# Substitutions in a nanobody against an acyl carrier protein

The target is an acyl carrier protein from Sphingomonadales: MPVVTIEQLGEIVRDVFDDEVAEITEETTARDVEGWDSLNHIRFMVTVEQRFNVRFTSREVESLHNVGDLLKALNSKSPS

The starting binder is a nanobody: QVQLVESGGGSVQAGGSLRLSCAASGSISDNFIWGWFRQAPGKEREGVAALHEGRGLPYYANSVKGRFTVSLDNAKNTVYLQMNSLKPEDTALYYCAARRIRLTGSTVTPLELYWGQGTQVTVSA

A model of the two together, with the target as the first chain:
């Protein structure tokens, strides 16, 4: 049973980027979100780490290409 | 207040390397996100690399992954961008940026954003 949902990630994206993204899907990338720059990317990732009490390595972060990758990585780390 | 001064730009042949430095002074804390941006003539400014010291979470634009490395020397309050295997399309004015943040529980609040004045990088074919 997944602990983290795409709805939760969508809430964080909208909060960090102040963007009215109509739909967040597992295929959503940084290019799809207005205002997603390098600084906000880091702020987003720190927010995710804080919200779900997880830590990512540099290798893990470099492997993330879309929201689906992030969701999968989070659910592999979350206690269940 | 934070002041950012970039250095290390210049002209280099394709395939070459440069190391940019960004020296920070003023009210420095451990709650900054450091970033490198670039703007080529006729293009929008784009984020190239970023780093949060405390989390060790780097960001790299896809066009520079594997070629550029961002790092921080806390003792000198200096952020570096090591640029290897340079290409003509890397030609741009490179800017250092620092975003102060505040952590409150699970909330990461963006505060002041500081910019340097830029350093030119020119890569010839």
């Amino acid at each position: 049973m997944p602990v983290v949902t795409i709805e939760q990630l969508g809430e964080i994206v909208r909060d960090v980027f102040d963007d009215e993204v109509a739909e967040i899907t597992e295929e959503t990338t940084a290019r799809d979100v207005e205002g997603w720059d390098s600084l906000n990317h880091i702020r987003f990732m720190v927010t995710v780490e804080q919200r779900f009490n997880v830590r990512f390595t540099s290798r893990e972060v470099e492997s993330l290409h879309n929201v689906g990758d992030l969701l999968k990585a989070l659910n592999s780390k979350s206690p269940s | 207040q934070v002041q950012l001064v970039e250095s290390g730009g210049g002209s280099v042949q394709a395939g070459g390397s440069l190391r940019l430095s960004c020296a920070a002074s003023g009210s420095i804390s451990d709650n900054f996100i450091w970033g490198w941006f670039r703007q080529a003539p006729g293009k929008e400014r784009e984020g190239v690399a970023a780093l949060h010291e405390g989390r060790g979470l780097p960001y790299y634009a896809n066009s520079v992954k594997g070629r550029f490395t961002v790092s921080l020397d806390n003792a000198k309050n200096t952020v570096y961008l090591q640029m290897n295997s340079l290409k003509p399309e890397d030609t741009a004015l490179y800017y250092c940026a620092a975003r102060r943040i505040r952590l409150t529980g699970s909330t990461v609040t963006p505060l002041e954003l500081y910019w340097g004045q830029g350093t030119q990088v020119t890569v010839s074919a």

The site is mostly helical. The target's Leu39, Ile42, Met45 and Val46 offer hydrophobic surface, with the polar Ser38, His41, Arg43, Glu49 and Gln50 around them and a loop leading to Ser58. All three of the nanobody's binding loops, CDR1 to CDR3, reach this surface. Numbering is sequential along each chain and follows no antibody scheme.

Every structure and effect here is a computed prediction, and real binding may differ. Each trial alters the template, the best design so far. Substitutions are always in the binder, and the residues they touch are the target's.

## Ile33→Lys, Gly35→Asp, Leu51→Phe

Ile33 in CDR1 packs against the target's Leu39, Ile42 and Arg43, while Gly35 grazes Leu39 and Leu51 grazes Ile42. What do two charges and a ring do here?

Predicted binding is much weaker, and no reliable pose emerges. Charges probably suit this hydrophobic patch poorly.

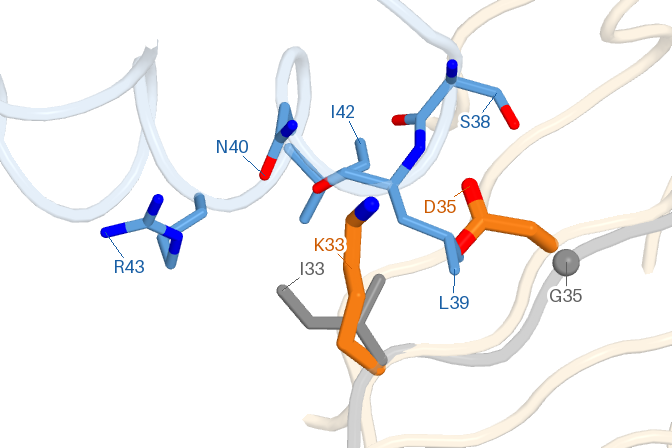
Ile33→Lys and Gly35→Asp laid onto the template's pose near the target's Leu39, Ile42 and Arg43, with old side chains gray, new ones orange and target residues blue. The close-ups each come from a single predicted structure, whose polar contacts are dashed; the text counts only contacts that most of the models share.

## Gly56→Leu, Tyr59→Trp, Leu113→Ile

In CDR2, Tyr59 lies against the target's Ser38, His41 and Ile42, and Gly56 brushes Ser58. Leu113 just reaches Leu39. How does a bulkier CDR2 fare?

The variant has much weaker predicted binding and cannot be placed with confidence. Crowding is one possible cause.

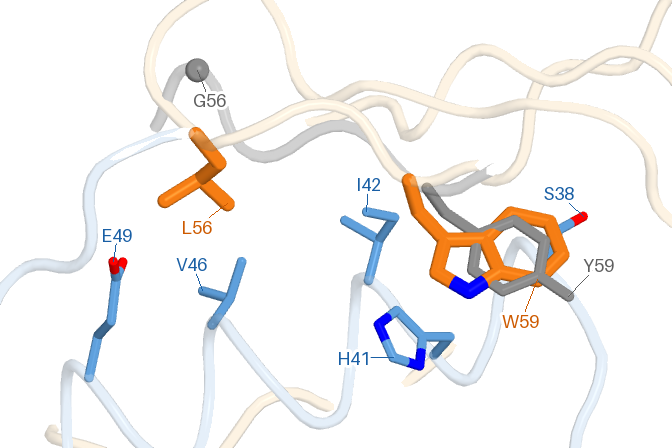
Tyr59→Trp and Gly56→Leu laid onto the template's pose near the target's Ser38, His41 and Ile42.

## Gly56→Thr, Leu57→Ser, Tyr59→Phe

Leu57 rests on the target's Phe56, Gly56 skims Ser58, and Tyr59 covers Ser38, His41 and Ile42. What follows from rearranging this stretch's hydroxyl groups?

Predicted binding is about the same, so the template stays. Phe59 keeps tyrosine's partners, suggesting that the ring matters more than its hydroxyl. Thr56 packs on Ile42 and Met45, and Ser57 hydrogen-bonds to the target's Ser58, but the binder's Pro58 loses its contact.

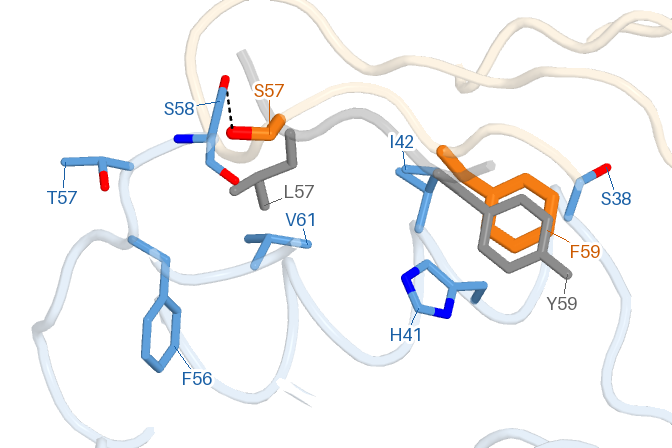
Leu57→Ser and Tyr59→Phe with the target's His41, Ile42, Ser58 and Val61.

## Arg55→Lys, Tyr59→His, Leu103→Ile

The binder's Arg55 packs on Val46, forms a salt bridge with Glu49 and hydrogen-bonds to Gln50, while lying against the target's like-charged Arg55. Tyr59 sits by His41, and Leu103 grazes Val46 and Gln50. Are these similar residues interchangeable?

Predicted binding is weaker, with no dependable pose. Lysine may preserve the repulsion while bonding less well, and histidine offers a smaller, more polar ring.

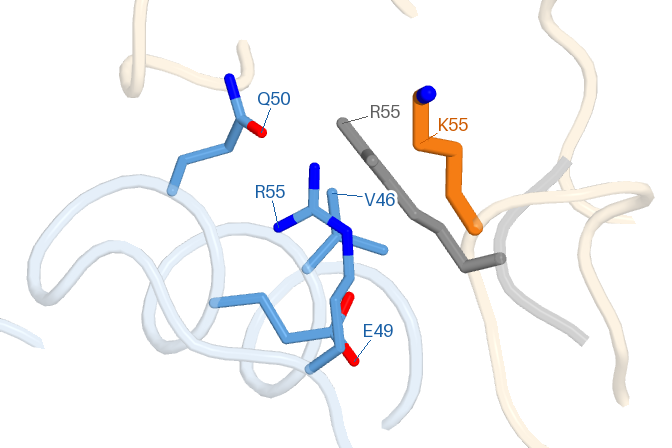
Arg55→Lys laid onto the template's pose near the target's Glu49, Gln50 and Arg55.

## Arg55→Leu, Leu57→Met, Tyr59→Arg

These positions hold the salt bridge to the target's Glu49, the contact with Phe56 and the ring against Ile42. What if the positive charge moves from position 55 to 59?

No convincing pose is found, and predicted binding is much weaker. Losing the ring may be costly, as may placing leucine among polar groups.

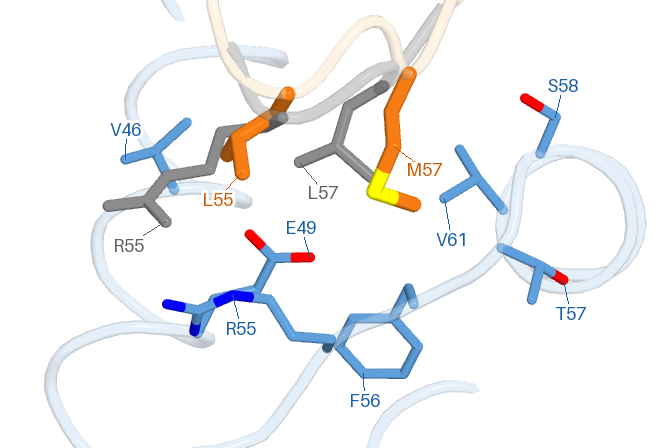
Leu57→Met and Arg55→Leu laid onto the template's pose near the target's Glu49, Arg55 and Phe56.

## His52→Phe, Arg55→Ser, Leu103→Ile

His52 lies on the target's Ile42 and Val46, the binder's Arg55 sits between Glu49 and the target's Arg55, and Leu103 lightly meets Val46 and Gln50. What comes of a nonpolar ring, a short polar residue and a shifted branch?

Predicted binding is stronger, and this variant becomes the template. Phe52 keeps histidine's hydrophobic partners, which plausibly suit it better, and Ile103 packs on Gln50. Ser55 gives up the salt bridge but removes the like-charge pairing. The credit cannot be divided among the three.

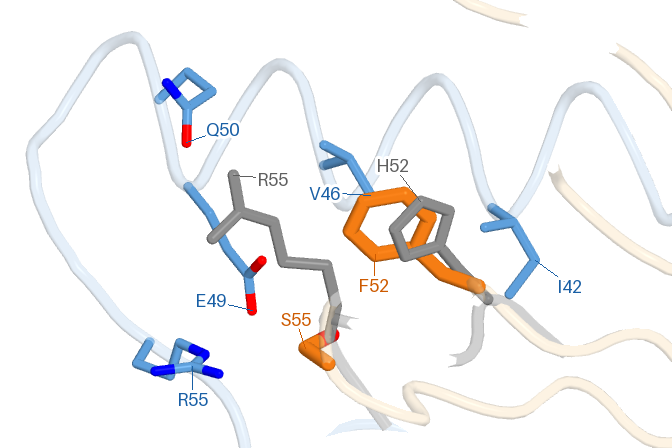
Arg55→Ser and His52→Phe with the target's Ile42, Val46, Glu49 and Arg55.

## Tyr59→Ser, Ser106→Asp, Pro110→Lys

Tyr59 covers the target's Ser38, His41 and Ile42. In CDR3, Ser106 meets Gln50 and Arg51, and Pro110 rests on Arg43. How do a smaller residue and two charges play out?

Predicted binding is much weaker, and the pose is unresolved. Serine probably cannot replace the ring's packing, and lysine may repel Arg43.

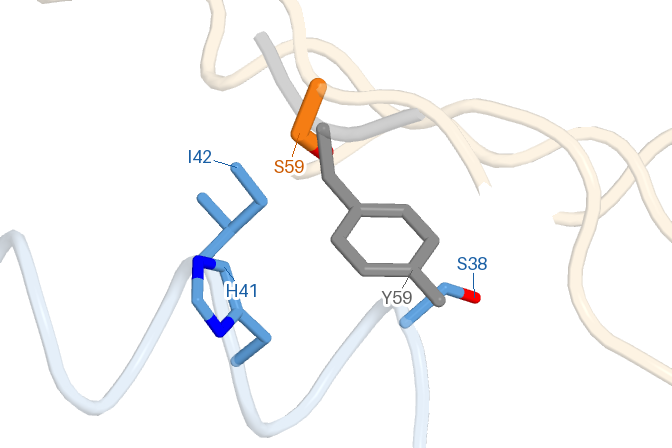
Tyr59→Ser laid onto the template's pose near the target's Ser38, His41 and Ile42.

## Tyr59→Ser, Arg99→Gln, Ser106→Asp

Tyr59 by the target's His41 and Ser106 by Arg51 change as before, now along with Arg99, which grazes Leu39. Does a different third substitution matter?

Again predicted binding is much weaker, without a reliable pose. Suspicion falls on the shared pair, even though aspartate could in principle attract Arg51.

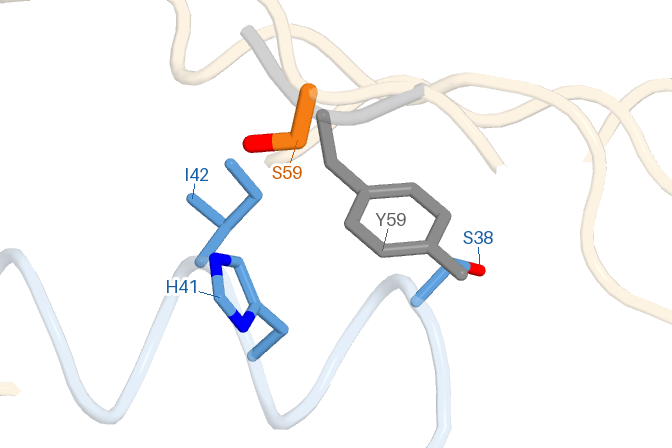
Tyr59→Ser laid onto the template's pose beside the target's Ser38, His41 and Ile42.

## Leu57→Phe, Gly105→Tyr, Pro110→Tyr

Leu57 now touches the target's Met45, Phe56 and Val61. Gly105 bonds to Gln50 through its backbone, and Pro110 lies on Arg43. What do three aromatic rings bring?

They give much weaker predicted binding. Phe57 reaches more of the target and Tyr110 hydrogen-bonds to Asn40, but the bond to Gln50 disappears and Phe52 leaves Ile42. Replacing glycine and proline may distort CDR3.

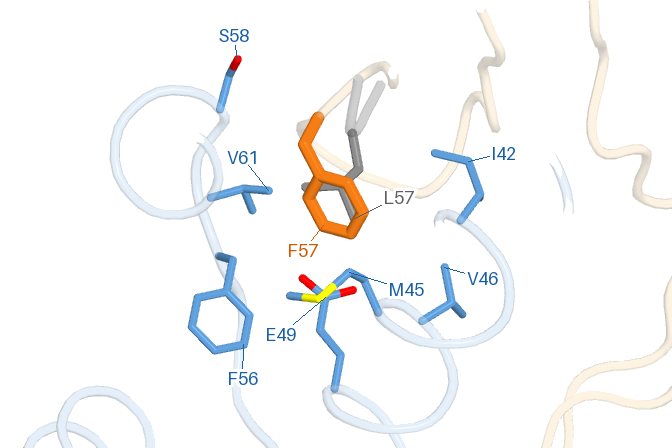
Leu57→Phe with the target's Met45, Phe56 and Val61.

## Ala50→Leu, Pro58→His, Ser106→His

Ala50 touches the target's Ser38, Pro58 its Ser58, and Ser106 its Gln50 and Arg51. What happens when all three grow?

Predicted binding is much weaker. Leu50 adds packing on Leu39 and Ile42, and His58 keeps proline's partner. However, Phe52 loses Ile42, Leu57 loses Val61, and Gly105 no longer bonds to Gln50. The extra bulk may displace its neighbors.

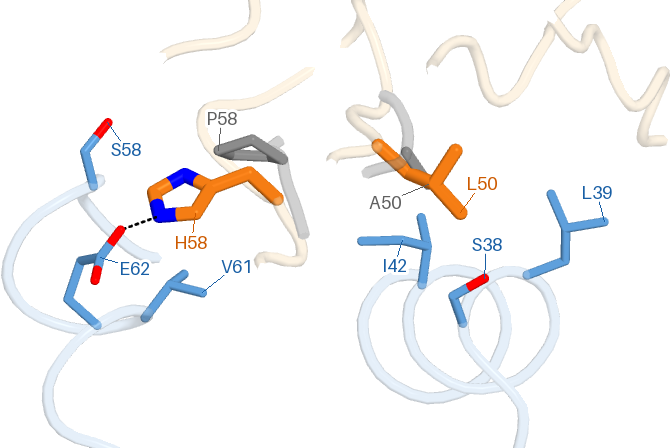
Ala50→Leu and Pro58→His with the target's Ser38, Leu39, Ile42 and Ser58.

## Leu57→Met, Tyr59→His, Ser106→Tyr

Leu57 packs on the target's Met45, Phe56 and Val61, Tyr59 on Ser38, His41 and Ile42, and Ser106 on Gln50 and Arg51. How does this combination compare?

Predicted binding proves much weaker. His59 keeps the ring's partners and hydrogen-bonds to Ser38, but Met57 loses Phe56, Tyr106 loses Gln50, and Phe52 slips off Ile42. These modest shifts do not fully explain so large a drop.

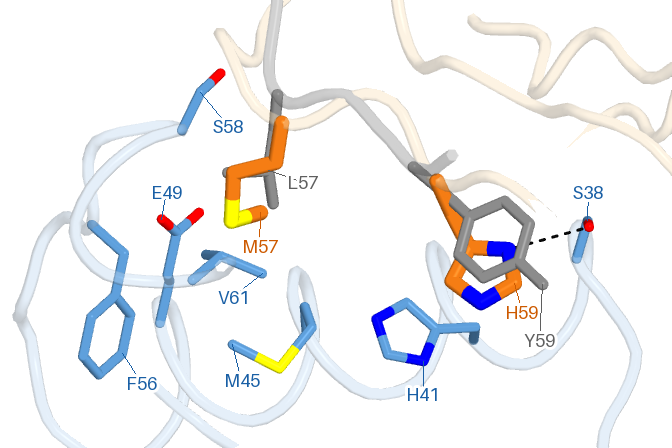
Leu57→Met and Tyr59→His with the target's Ser38, His41, Met45 and Val61.

## Phe52→Ile, Tyr59→Thr, Ala97→Thr

Phe52 and Tyr59 both meet the target's Ile42, while Ala97 has no steady contact. Can branched side chains do the work of rings?

Here predicted binding is much weaker, with no trustworthy pose. The shorter residues probably cover too little of the helix.

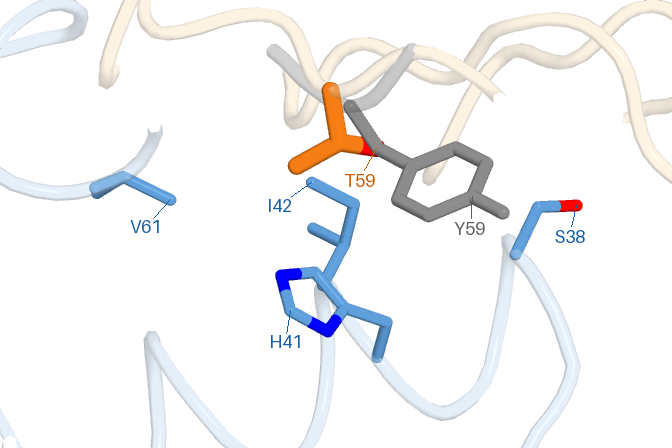
Tyr59→Thr laid onto the template's pose near the target's Ser38, His41 and Ile42.

## Ala50→Gly, Phe52→Tyr, Arg99→His

Ala50 meets the target's Ser38, Phe52 covers Ile42 and Val46, and Arg99 brushes Leu39. What is the effect of a methyl removed, a hydroxyl added and a shorter residue at 99?

The result is weaker predicted binding. Gly50 loses Ser38, Tyr52 retains only Val46, and His99 makes just glancing contact. Val108 also loses its backbone bond to Arg43. Thinner packing near Ile42 may contribute.

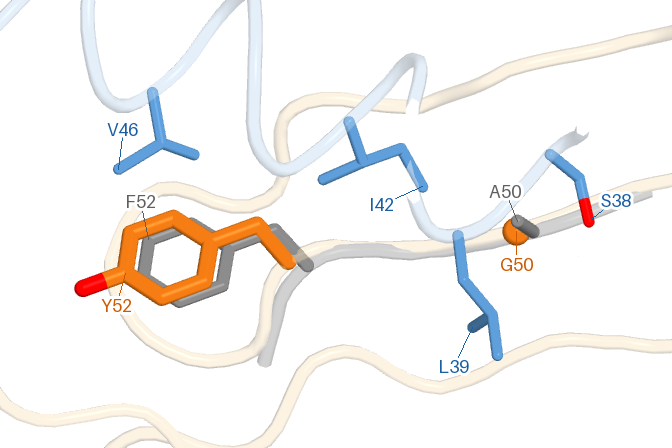
Phe52→Tyr and Ala50→Gly with the target's Ser38, Ile42 and Val46.

## Gly35→Gln, Ser55→Arg, Tyr59→Trp

Gly35 skims the target's Leu39, Ser55 skims its Arg55, and Tyr59 packs on Ser38, His41 and Ile42. What if arginine returns alongside two larger residues?

Predicted binding comes out much weaker. Gln35 hydrogen-bonds to Ser38, and the salt bridge to Glu49 returns, together with the like-charge pairing. Trp59 misses Ile42, and the binder's Ile33 and Phe37 come off Leu39. The new polar bonds seem not to repay the lost packing.

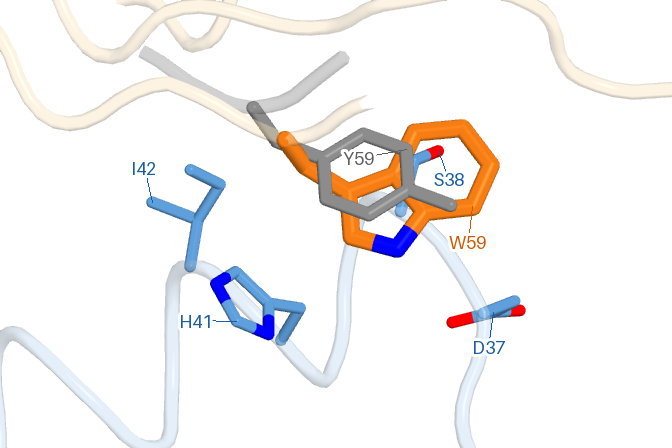
Tyr59→Trp with the target's Ser38, His41 and Ile42.

## Phe52→Val, Leu57→Ala, Tyr59→Arg

Phe52 covers the target's Ile42 and Val46, Leu57 reaches Met45, Phe56 and Val61, and Tyr59 spans Ser38, His41 and Ile42. How do two smaller residues and an arginine fare?

This variant's predicted binding is much weaker. Val52 loses Val46, Ala57 loses Met45 and Phe56, and Arg59 hydrogen-bonds to His41 but leaves Ile42. Reduced hydrophobic coverage is the likely cost.

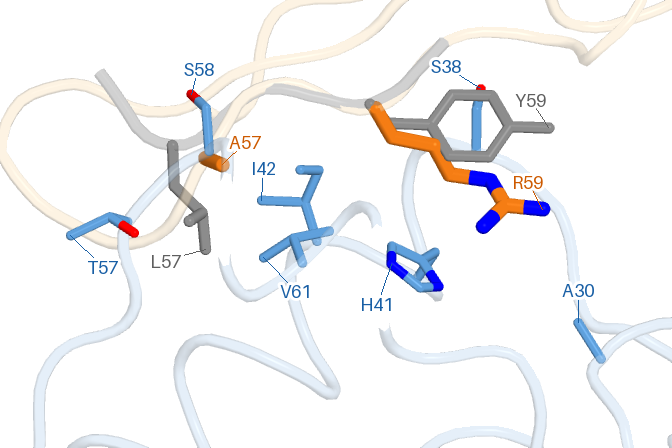
Leu57→Ala and Tyr59→Arg with the target's His41, Ile42, Ser58 and Val61.

## Ile28→Val, Pro58→Thr, Arg99→Gln

Ile28 has no steady contact, Pro58 rests on the target's Ser58, and Arg99 grazes Leu39. What follows from trimming the first and making the others polar but uncharged?

Stronger predicted binding makes this the new template. Val28 stays out of contact, Gln99 packs on Leu39, and Thr58 bonds to the target's Ser58 through both backbone and side chain. The binder's Val48 and Ala49 gain backbone bonds to Ser38, although Phe52 leaves Ile42 and Ser106 loosens its hold.

Unlike proline, threonine has a backbone NH and a hydroxyl, which may help reseat CDR2. No trial isolates it, however.

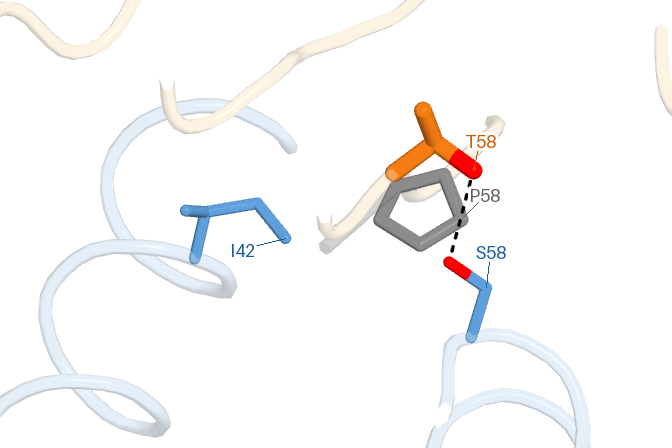
Pro58→Thr with the target's Ile42 and Ser58.

## Tyr59→Ile, Ser106→Gly, Pro110→Asn

Tyr59 now reaches the target's Val61 and Glu62 as well as Ser38, His41 and Ile42. Ser106 only brushes Gln50 and Arg51, and Pro110 lies on Arg43. What do an aliphatic residue at 59 and a more flexible CDR3 do?

Predicted binding is weaker. Gly106 gains a backbone bond to Arg51 and Asn110 keeps Arg43, but Ile59 misses Ser38 and Glu62, and the backbone bonds to Ser38 vanish. Isoleucine may be too short to span this surface.

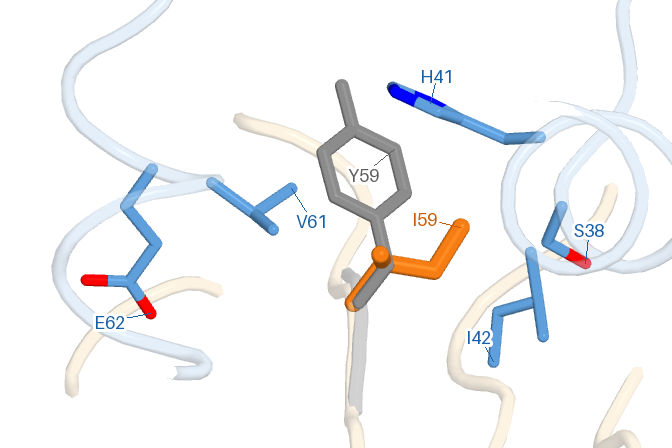
Tyr59→Ile with the target's Ser38, His41, Ile42, Val61 and Glu62.

## Ile33→Asp, Phe52→Val, Ser106→Trp

Ile33 packs on the target's Leu39, Ile42 and Arg43, Phe52 sits on Val46, and Ser106 skims Gln50 and Arg51. How does an acid near Arg43 fare with these changes in size?

Predicted binding is much weaker, and no pose is credible. Any attraction to Arg43 may be outweighed by lost hydrophobic packing.

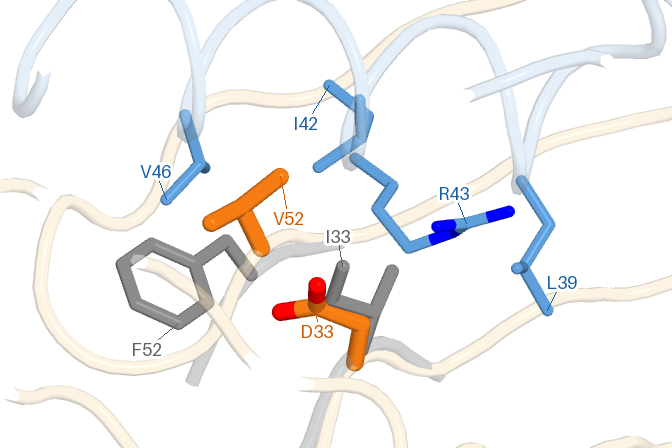
Ile33→Asp and Phe52→Val laid onto the template's pose near the target's Leu39, Ile42, Arg43 and Val46.

## The resulting design and what the target favors

The best design carries Ile28→Val, His52→Phe, Arg55→Ser, Pro58→Thr, Arg99→Gln and Leu103→Ile: QVQLVESGGGSVQAGGSLRLSCAASGSVSDNFIWGWFRQAPGKEREGVAALFEGSGLTYYANSVKGRFTVSLDNAKNTVYLQMNSLKPEDTALYYCAAQRIRITGSTVTPLELYWGQGTQVTVSA

Its predicted binding is much stronger than that of the starting nanobody, and its modelled interface is moderately confident.

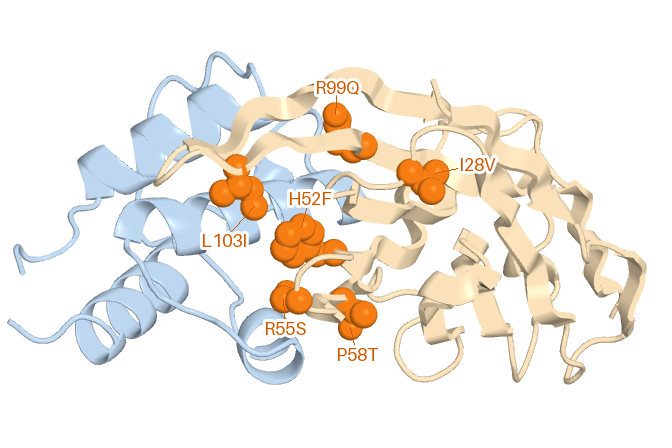
The final complex, with the target pale blue, the binder pale orange and side chains that differ from the start as orange spheres.

Because substitutions always come in threes, lessons about single positions are inferences. The predictions favor hydrophobic coverage of the target's Leu39, Ile42 and Val46, supplied by the binder's Ile33, Phe37, Ala50, Phe52, Leu57 and Val108. They also favor a six-membered aromatic ring at position 59 against His41 and Ile42, where only phenylalanine replaces tyrosine without a predicted loss.

Around this core, the favored residues are mostly uncharged: a small serine at 55, threonine at 58 bonding to the target's Ser58, glutamine at 99 on Leu39 and isoleucine at 103 on Gln50. The framework adds backbone bonds to Ser38 and a salt bridge from Lys65 to the target's Glu62.

The predictions argue against charge at position 33, loss of the rings at 52 and 59, a positive residue facing the target's Arg55, and bulk at 35, 105 or 106. They favor keeping Pro110 on Arg43. New hydrogen bonds and salt bridges appear in several designs with weaker predicted binding, so they seem a poor trade for existing packing.